The target was a TIL domain-containing protein from the hard ticks, Ixodidae, and the sequence used may be just one domain of it. The binding site combined an extended stretch at its N terminus with a second strand and nearby loops in the cysteine-rich region. All structures and binding effects described here were predicted by a model, and none was measured in an experiment.

The target sequence: MRQRFKSSLSPTSEGGSSGGSSFPACGPGEVFKECESSSCGELSCAKPEPTDECSRDCAYQCFCDRGLYRNSLGICVPLARCDRPPAA

The starting design, a 94-residue minibinder: SPEEFRNRLVDVLMRAGKRLGERLEEGEEGYVAFAREVMRRMGVPMSIIIHPEAPNLVNIDITARDRGYTYFVEMRVEVKDGRVNTDILVEIRQ

Computed backbone of the complex, before any changes:
Amino acid sequence: MRQRFKSSLSPTSEGGSSGGSSFPACGPGEVFKECESSSCGELSCAKPEPTDECSRDCAYQCFCDRGLYRNSLGICVPLARCDRPPAA
Amino acid sequence: SPEEFRNRLVDVLMRAGKRLGERLEEGEEGYVAFAREVMRRMGVPMSIIIHPEAPNLVNIDITARDRGYTYFVEMRVEVKDGRVNTDILVEIRQ
């Protein structure tokens, strides 16, 4: 079930003081990116090859860093450790 | 409870939305600051996707996960007639 919340407020003269200096730390192997396509901001073990078909969203979130791939558990790992086990 | 988390999420979003609206009224883009404030205050895995529709109007889609629940948020911030109007719709799913 959805719930809706509304407000209507006058701006203050001080211009907000939230200028927060820190943000949530990303997990291991992640970097925070600004307005990145969720489908092209990182690679995944399921689709390790880059594609020219990117989603048209603008996500502010942590993404796997270069050289890492998000596995099925949501963890950024090197390609050799993707969810296709090396077994040998 | 999921209702307590939702209420805290809404409170954080209302406060951050007001600051975002103030920046928009001043002609500044405040989207990174909004995302950072919300993520810092909530402290949970989140995705924030911002869709500016006009200089004074933005839609924001937020997903948060906490203790087995997922919270889907549709948020709209509009600056009109010297006021910051914030509309937040939250759906909770397990």

The binder's fourth strand paired with the target's backbone from Q3 to L9, with its first helix alongside. Its first strand paired with target C58 and Y60, while its second helix lay against target F23, F32, E34 and Y60. Each mutant was compared with the parent, the best design up to that point, and all mutations were in the binder.

We began with I49F, which was computed to be unfavorable. In the first strand, isoleucine had rested on target D57 and A59. With phenylalanine the complex could not be modelled reliably, so poor accommodation of the rigid ring was only a possible explanation.

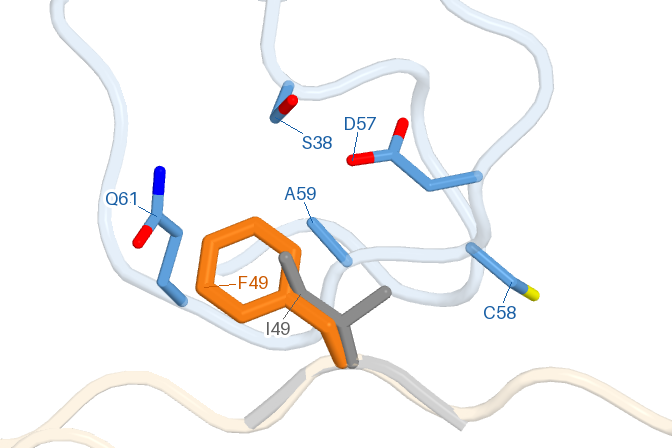
I49F near target D57, A59 and Q61, with the old side chain gray, the new one orange and target residues blue. In every panel, a dashed line is a polar contact in that particular model; the text follows the consensus of the predictions, so the two can differ.

Predicted affinity also decreased with Y31F/I49A. Alanine shortened the side chain that had covered target D57 and A59, while phenylalanine removed a hydroxyl from a second-helix residue that only grazed target Y60. The binding geometry became uncertain, and either mutation could have been responsible.

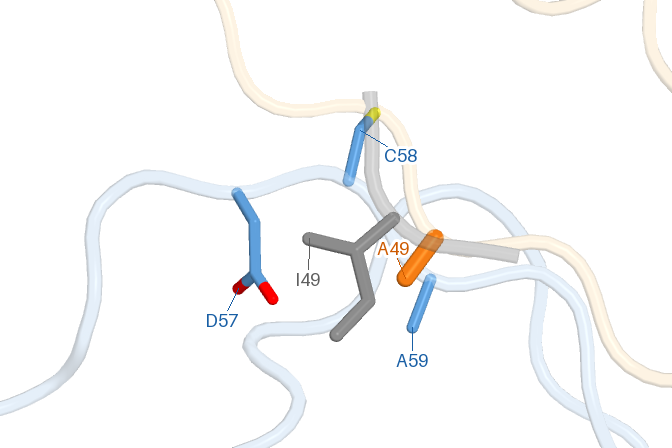
I49A beside target D57, C58 and A59.

G43R/L89E was computed to be favorable and became the parent. In the fourth strand, L89 had lain against target R2 and R4, and glutamate now formed salt bridges with both. Loop position 43 had no lasting target contact before or after, and binder V32 gained a backbone hydrogen bond with target Y60. Charge pairing was a plausible source of the gain, although the mutations were not tested separately.

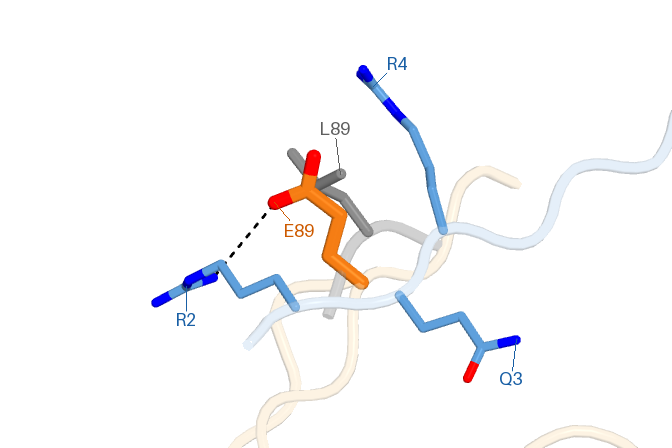
L89E with target R2, Q3 and R4.

With R36K, predicted affinity decreased. This second-helix arginine had leaned on target F23 and formed a salt bridge with target E34. Lysine kept the charge but gave no dependable model, suggesting that arginine's reach or its flat guanidinium group mattered.

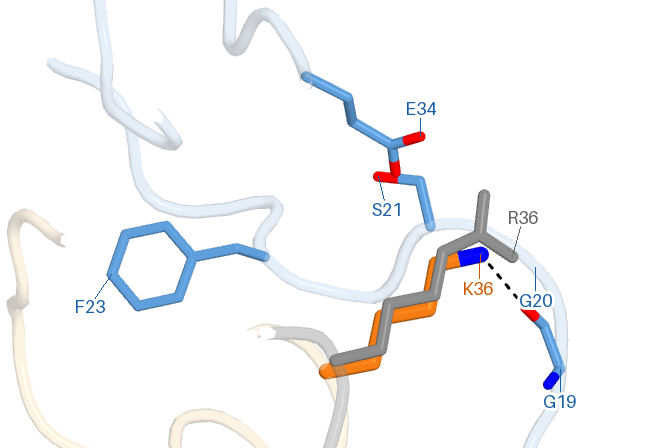
R36K near target F23 and E34.

N85E left predicted affinity about the same. The fourth-strand asparagine had hydrogen-bonded to target S8, whereas glutamate simply rested against it. That bond appeared dispensable, and the parent was kept.

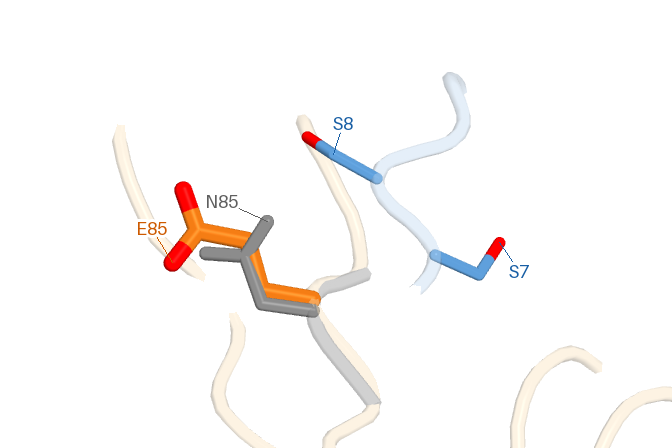
N85E beside target S7 and S8.

I50Y/D87Q was computed to be strongly unfavorable. Binder I50 had paired with the backbone of target C58 and packed against target Y60, while binder D87 had touched target K6 and formed a salt bridge with target R4. Added bulk in the first strand or lost charge in the fourth could have hurt, but the model was too uncertain to say.

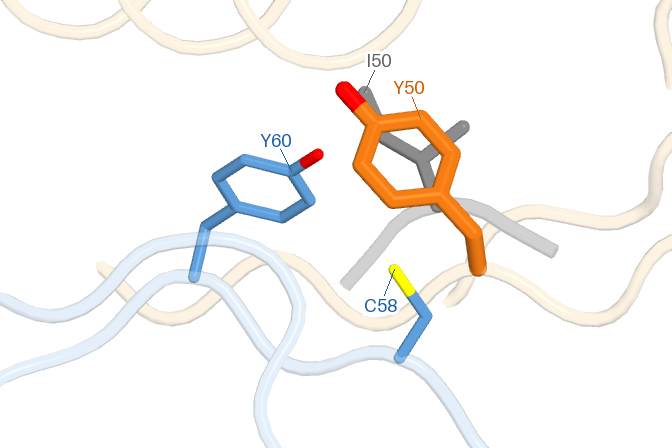
I50Y next to target C58 and Y60.

R36N decreased predicted affinity, and no reliable arrangement of the complex emerged. Short and neutral, asparagine could not reproduce the salt bridge to target E34 and probably offered less surface to target F23. As with lysine, the result pointed to a preference for arginine.

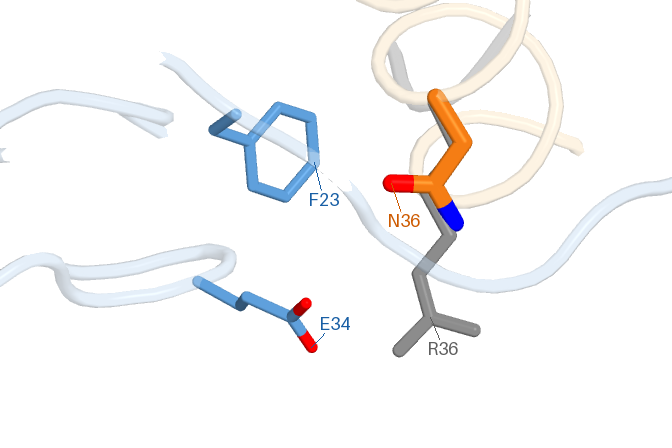
R36N with target F23 and E34.

Y31R/D87E was computed to be unfavorable. Binder position 31 remained marginal, brushing only target Y60. Glutamate at 87 still touched target K6 but lost aspartate's packing and salt bridge with target R4, and binder V32 lost its hydrogen bond to target Y60. Keeping the charge had not kept the ion pair, though the arginine may have shared the blame.

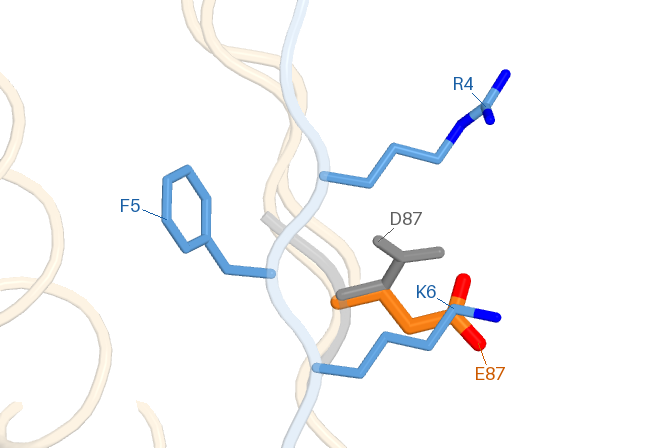
D87E opposite target R4, F5 and K6.

A35N brought a large decrease in predicted affinity. This second-helix alanine had sat directly against target Y60. The mutant could not be placed with confidence, but a larger, polar group plausibly fitted badly in such a close, nonpolar contact.

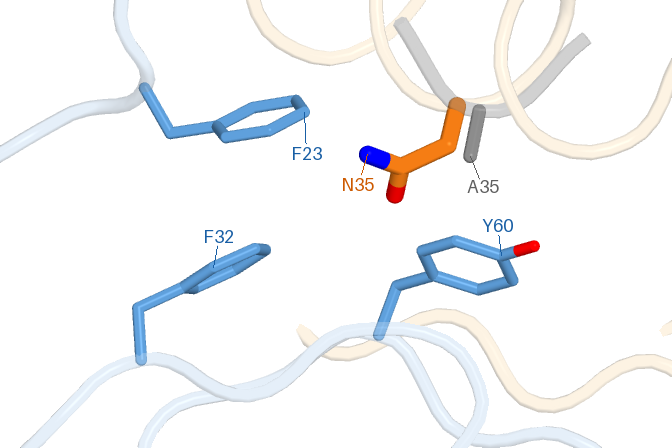
A35N near target F23, F32 and Y60.

For M39K/E74Y, predicted affinity decreased. Binder M39 had nestled among target F23, F32 and Y60, and third-strand E74 had formed a salt bridge with target R2. The mutant put a charge at the aromatic patch and removed the ion pair. Either might have been costly, and no trustworthy structure distinguished them.

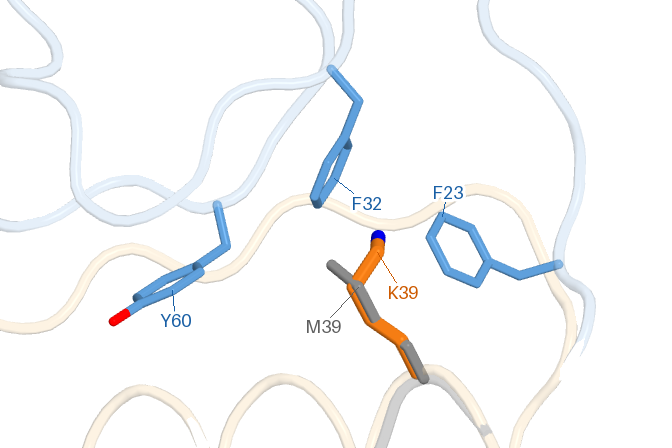
M39K among target F23, F32 and Y60.

I49M/E89Y was computed to be roughly neutral and was not carried forward. Methionine kept contact with target S38 and A59 but not D57. Tyrosine gave up the salt bridges, yet packed on target R2 and R4 and hydrogen-bonded to the latter. Elsewhere, binder E28 and Y31 gained contacts while binder M39, I88 and E91 lost some, so gains and losses may have cancelled.

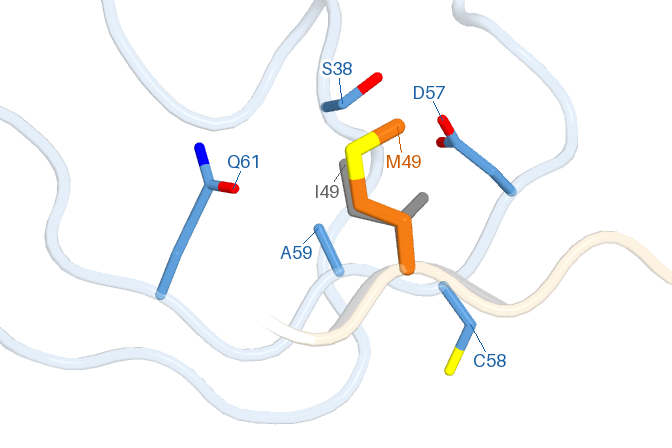
I49M near target S38, D57 and A59.

I49N/D87W was computed to be unfavorable, with the binding mode left unresolved. A polar group replaced the isoleucine lying on target S38, D57 and A59, and a bulky ring replaced the aspartate paired with target R4. Both positions had featured in earlier setbacks, and their effects could not be separated.

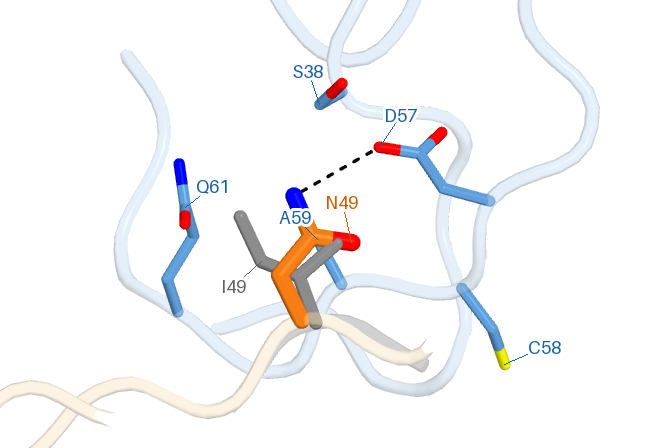
I49N facing target S38, D57 and A59.

Predicted affinity decreased sharply with R36I/G82M. Isoleucine could not form the salt bridge to target E34, and methionine added bulk to a binder loop that had only skimmed target S10 and P11. The model was inconclusive about contacts. Losing arginine fitted the earlier results, but the glycine may also have mattered.

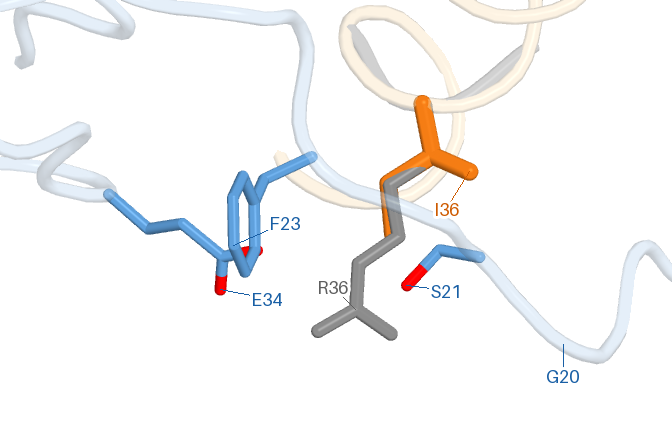
R36I near target F23 and E34.

V32N gave a large increase in predicted affinity and became the parent. In the second helix, valine had packed on target Y60 and made a backbone hydrogen bond with it. Asparagine kept both interactions and added a further hydrogen bond to that residue. Binder E28 and Y31 also settled against target C35 and C58, respectively. The amide appeared to satisfy a polar partner and help seat the helix.

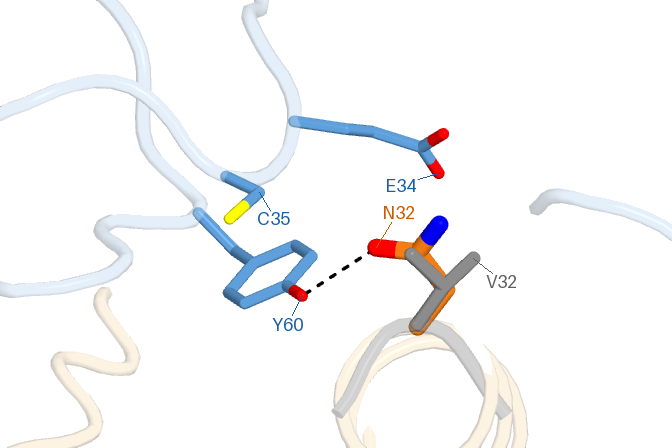
V32N with target E34, C35 and Y60.

A35L/M39A was computed to be strongly unfavorable. Leucine touched target F23 as well as Y60, but alanine at 39 reached only F23, giving up methionine's contacts with target F32 and Y60. Binder R36 lost its salt bridge to target E34, and binder S47 and I48 lost packing on target Q61 and Y60. Moving the bulk one helical turn seemed to unsettle the whole patch.

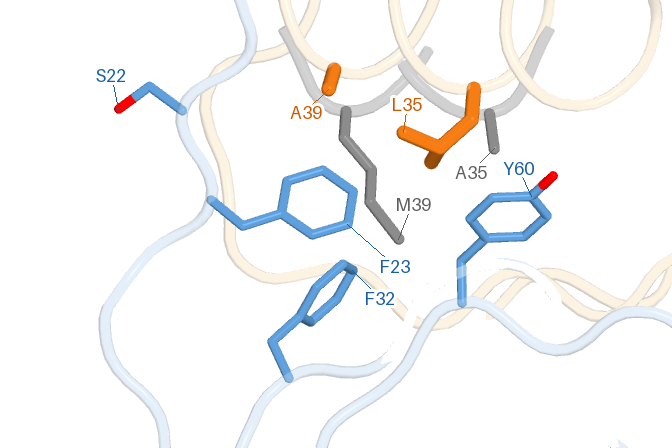
A35L and M39A against target F23, F32 and Y60.

R19K/V84I made little difference to predicted affinity and was set aside. First-helix position 19 had no persistent target contact in either form. Isoleucine at 84 preserved the backbone pairing with target L9 and reached target P11, with no net benefit for the pair.

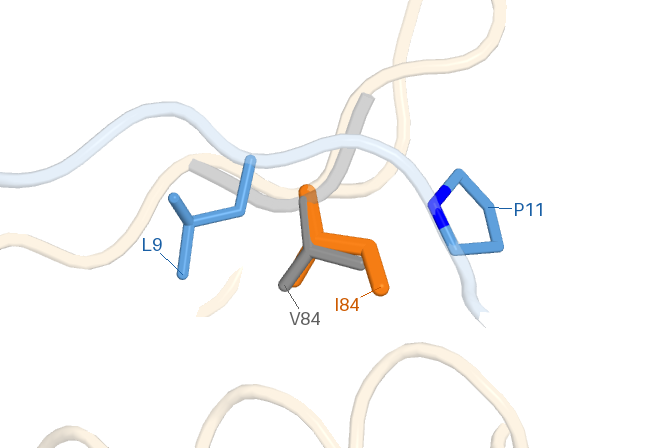
V84I beside target L9 and P11.

K18R/T86I was likewise computed to be about neutral, so the parent stayed. In the first helix, arginine still packed on target L9 but hydrogen-bonded to target T12 instead of the S10 backbone. Position 86 kept its backbone pairing with target S7, an interaction that needs no particular side chain.

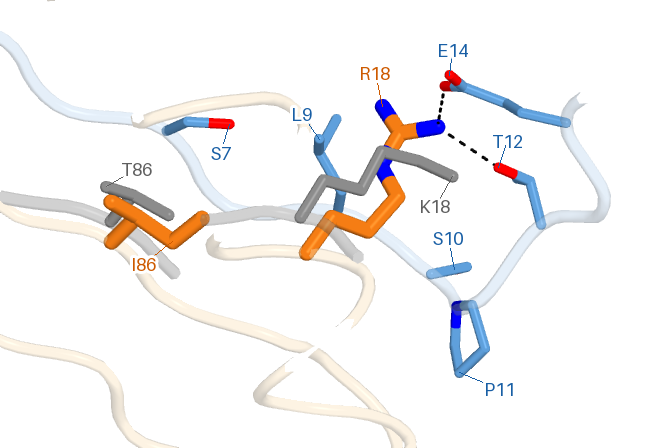
K18R and T86I along target S7, L9, S10 and T12.

With E3L/E91K, predicted affinity increased, and both mutations were kept. First-helix E3 had scarcely reached target M1, whereas leucine packed against it. At 91, a glutamate only loosely touching target M1 and R2 became a lysine close to R2, a potentially repulsive pairing, and binder D87 lost packing on target R4. The hydrophobic contact may have outweighed these costs, but the contacts offered no reason to credit lysine.

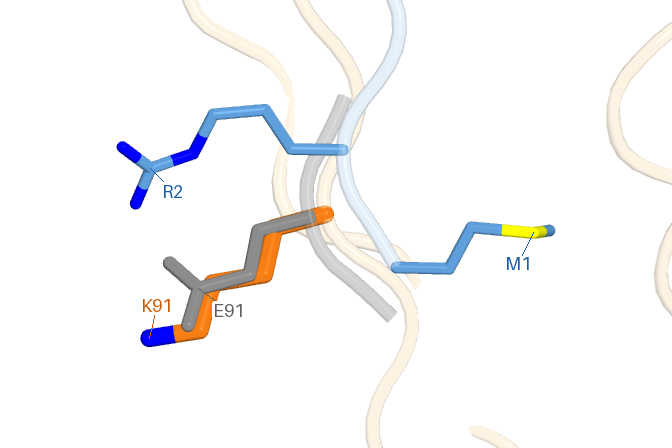
E91K near target M1 and R2.

That mutant was the best design overall. It carried E3L/V32N/G43R/L89E/E91K, with a confidently modelled interface and a large increase in predicted affinity over the start.

The final sequence: SPLEFRNRLVDVLMRAGKRLGERLEEGEEGYNAFAREVMRRMRVPMSIIIHPEAPNLVNIDITARDRGYTYFVEMRVEVKDGRVNTDIEVKIRQ

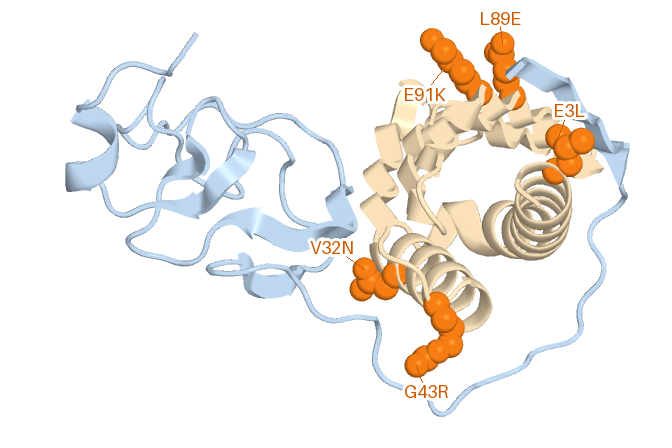
The final complex, with the target pale blue, the binder pale orange and side chains that differ from the start as orange spheres.

So what did this target want? The predictions favored a binder that paired with both target strands and fitted closely around target Y60. In the binder's second helix, that meant a hydrogen-bonding asparagine at 32, a small alanine at 35 and an arginine at 36 to reach target E34. Methionine at 39 covered the aromatic patch, and isoleucines at 49 and 50 supplied aliphatic packing, although 39 and 50 were only changed alongside other positions.

Along the target's N terminus, the predictions favored aspartate at binder position 87 for target R4, glutamate or possibly tyrosine at 89 beside the arginines, and perhaps leucine at 3 against target M1. Binder positions 18, 19 and 84 to 86 tolerated the substitutions tried. The changes to avoid, on these predictions, were enlarging binder A35, replacing R36 even with lysine, putting phenylalanine at 49 and, less certainly, shortening or charging M39 or replacing I50 or D87.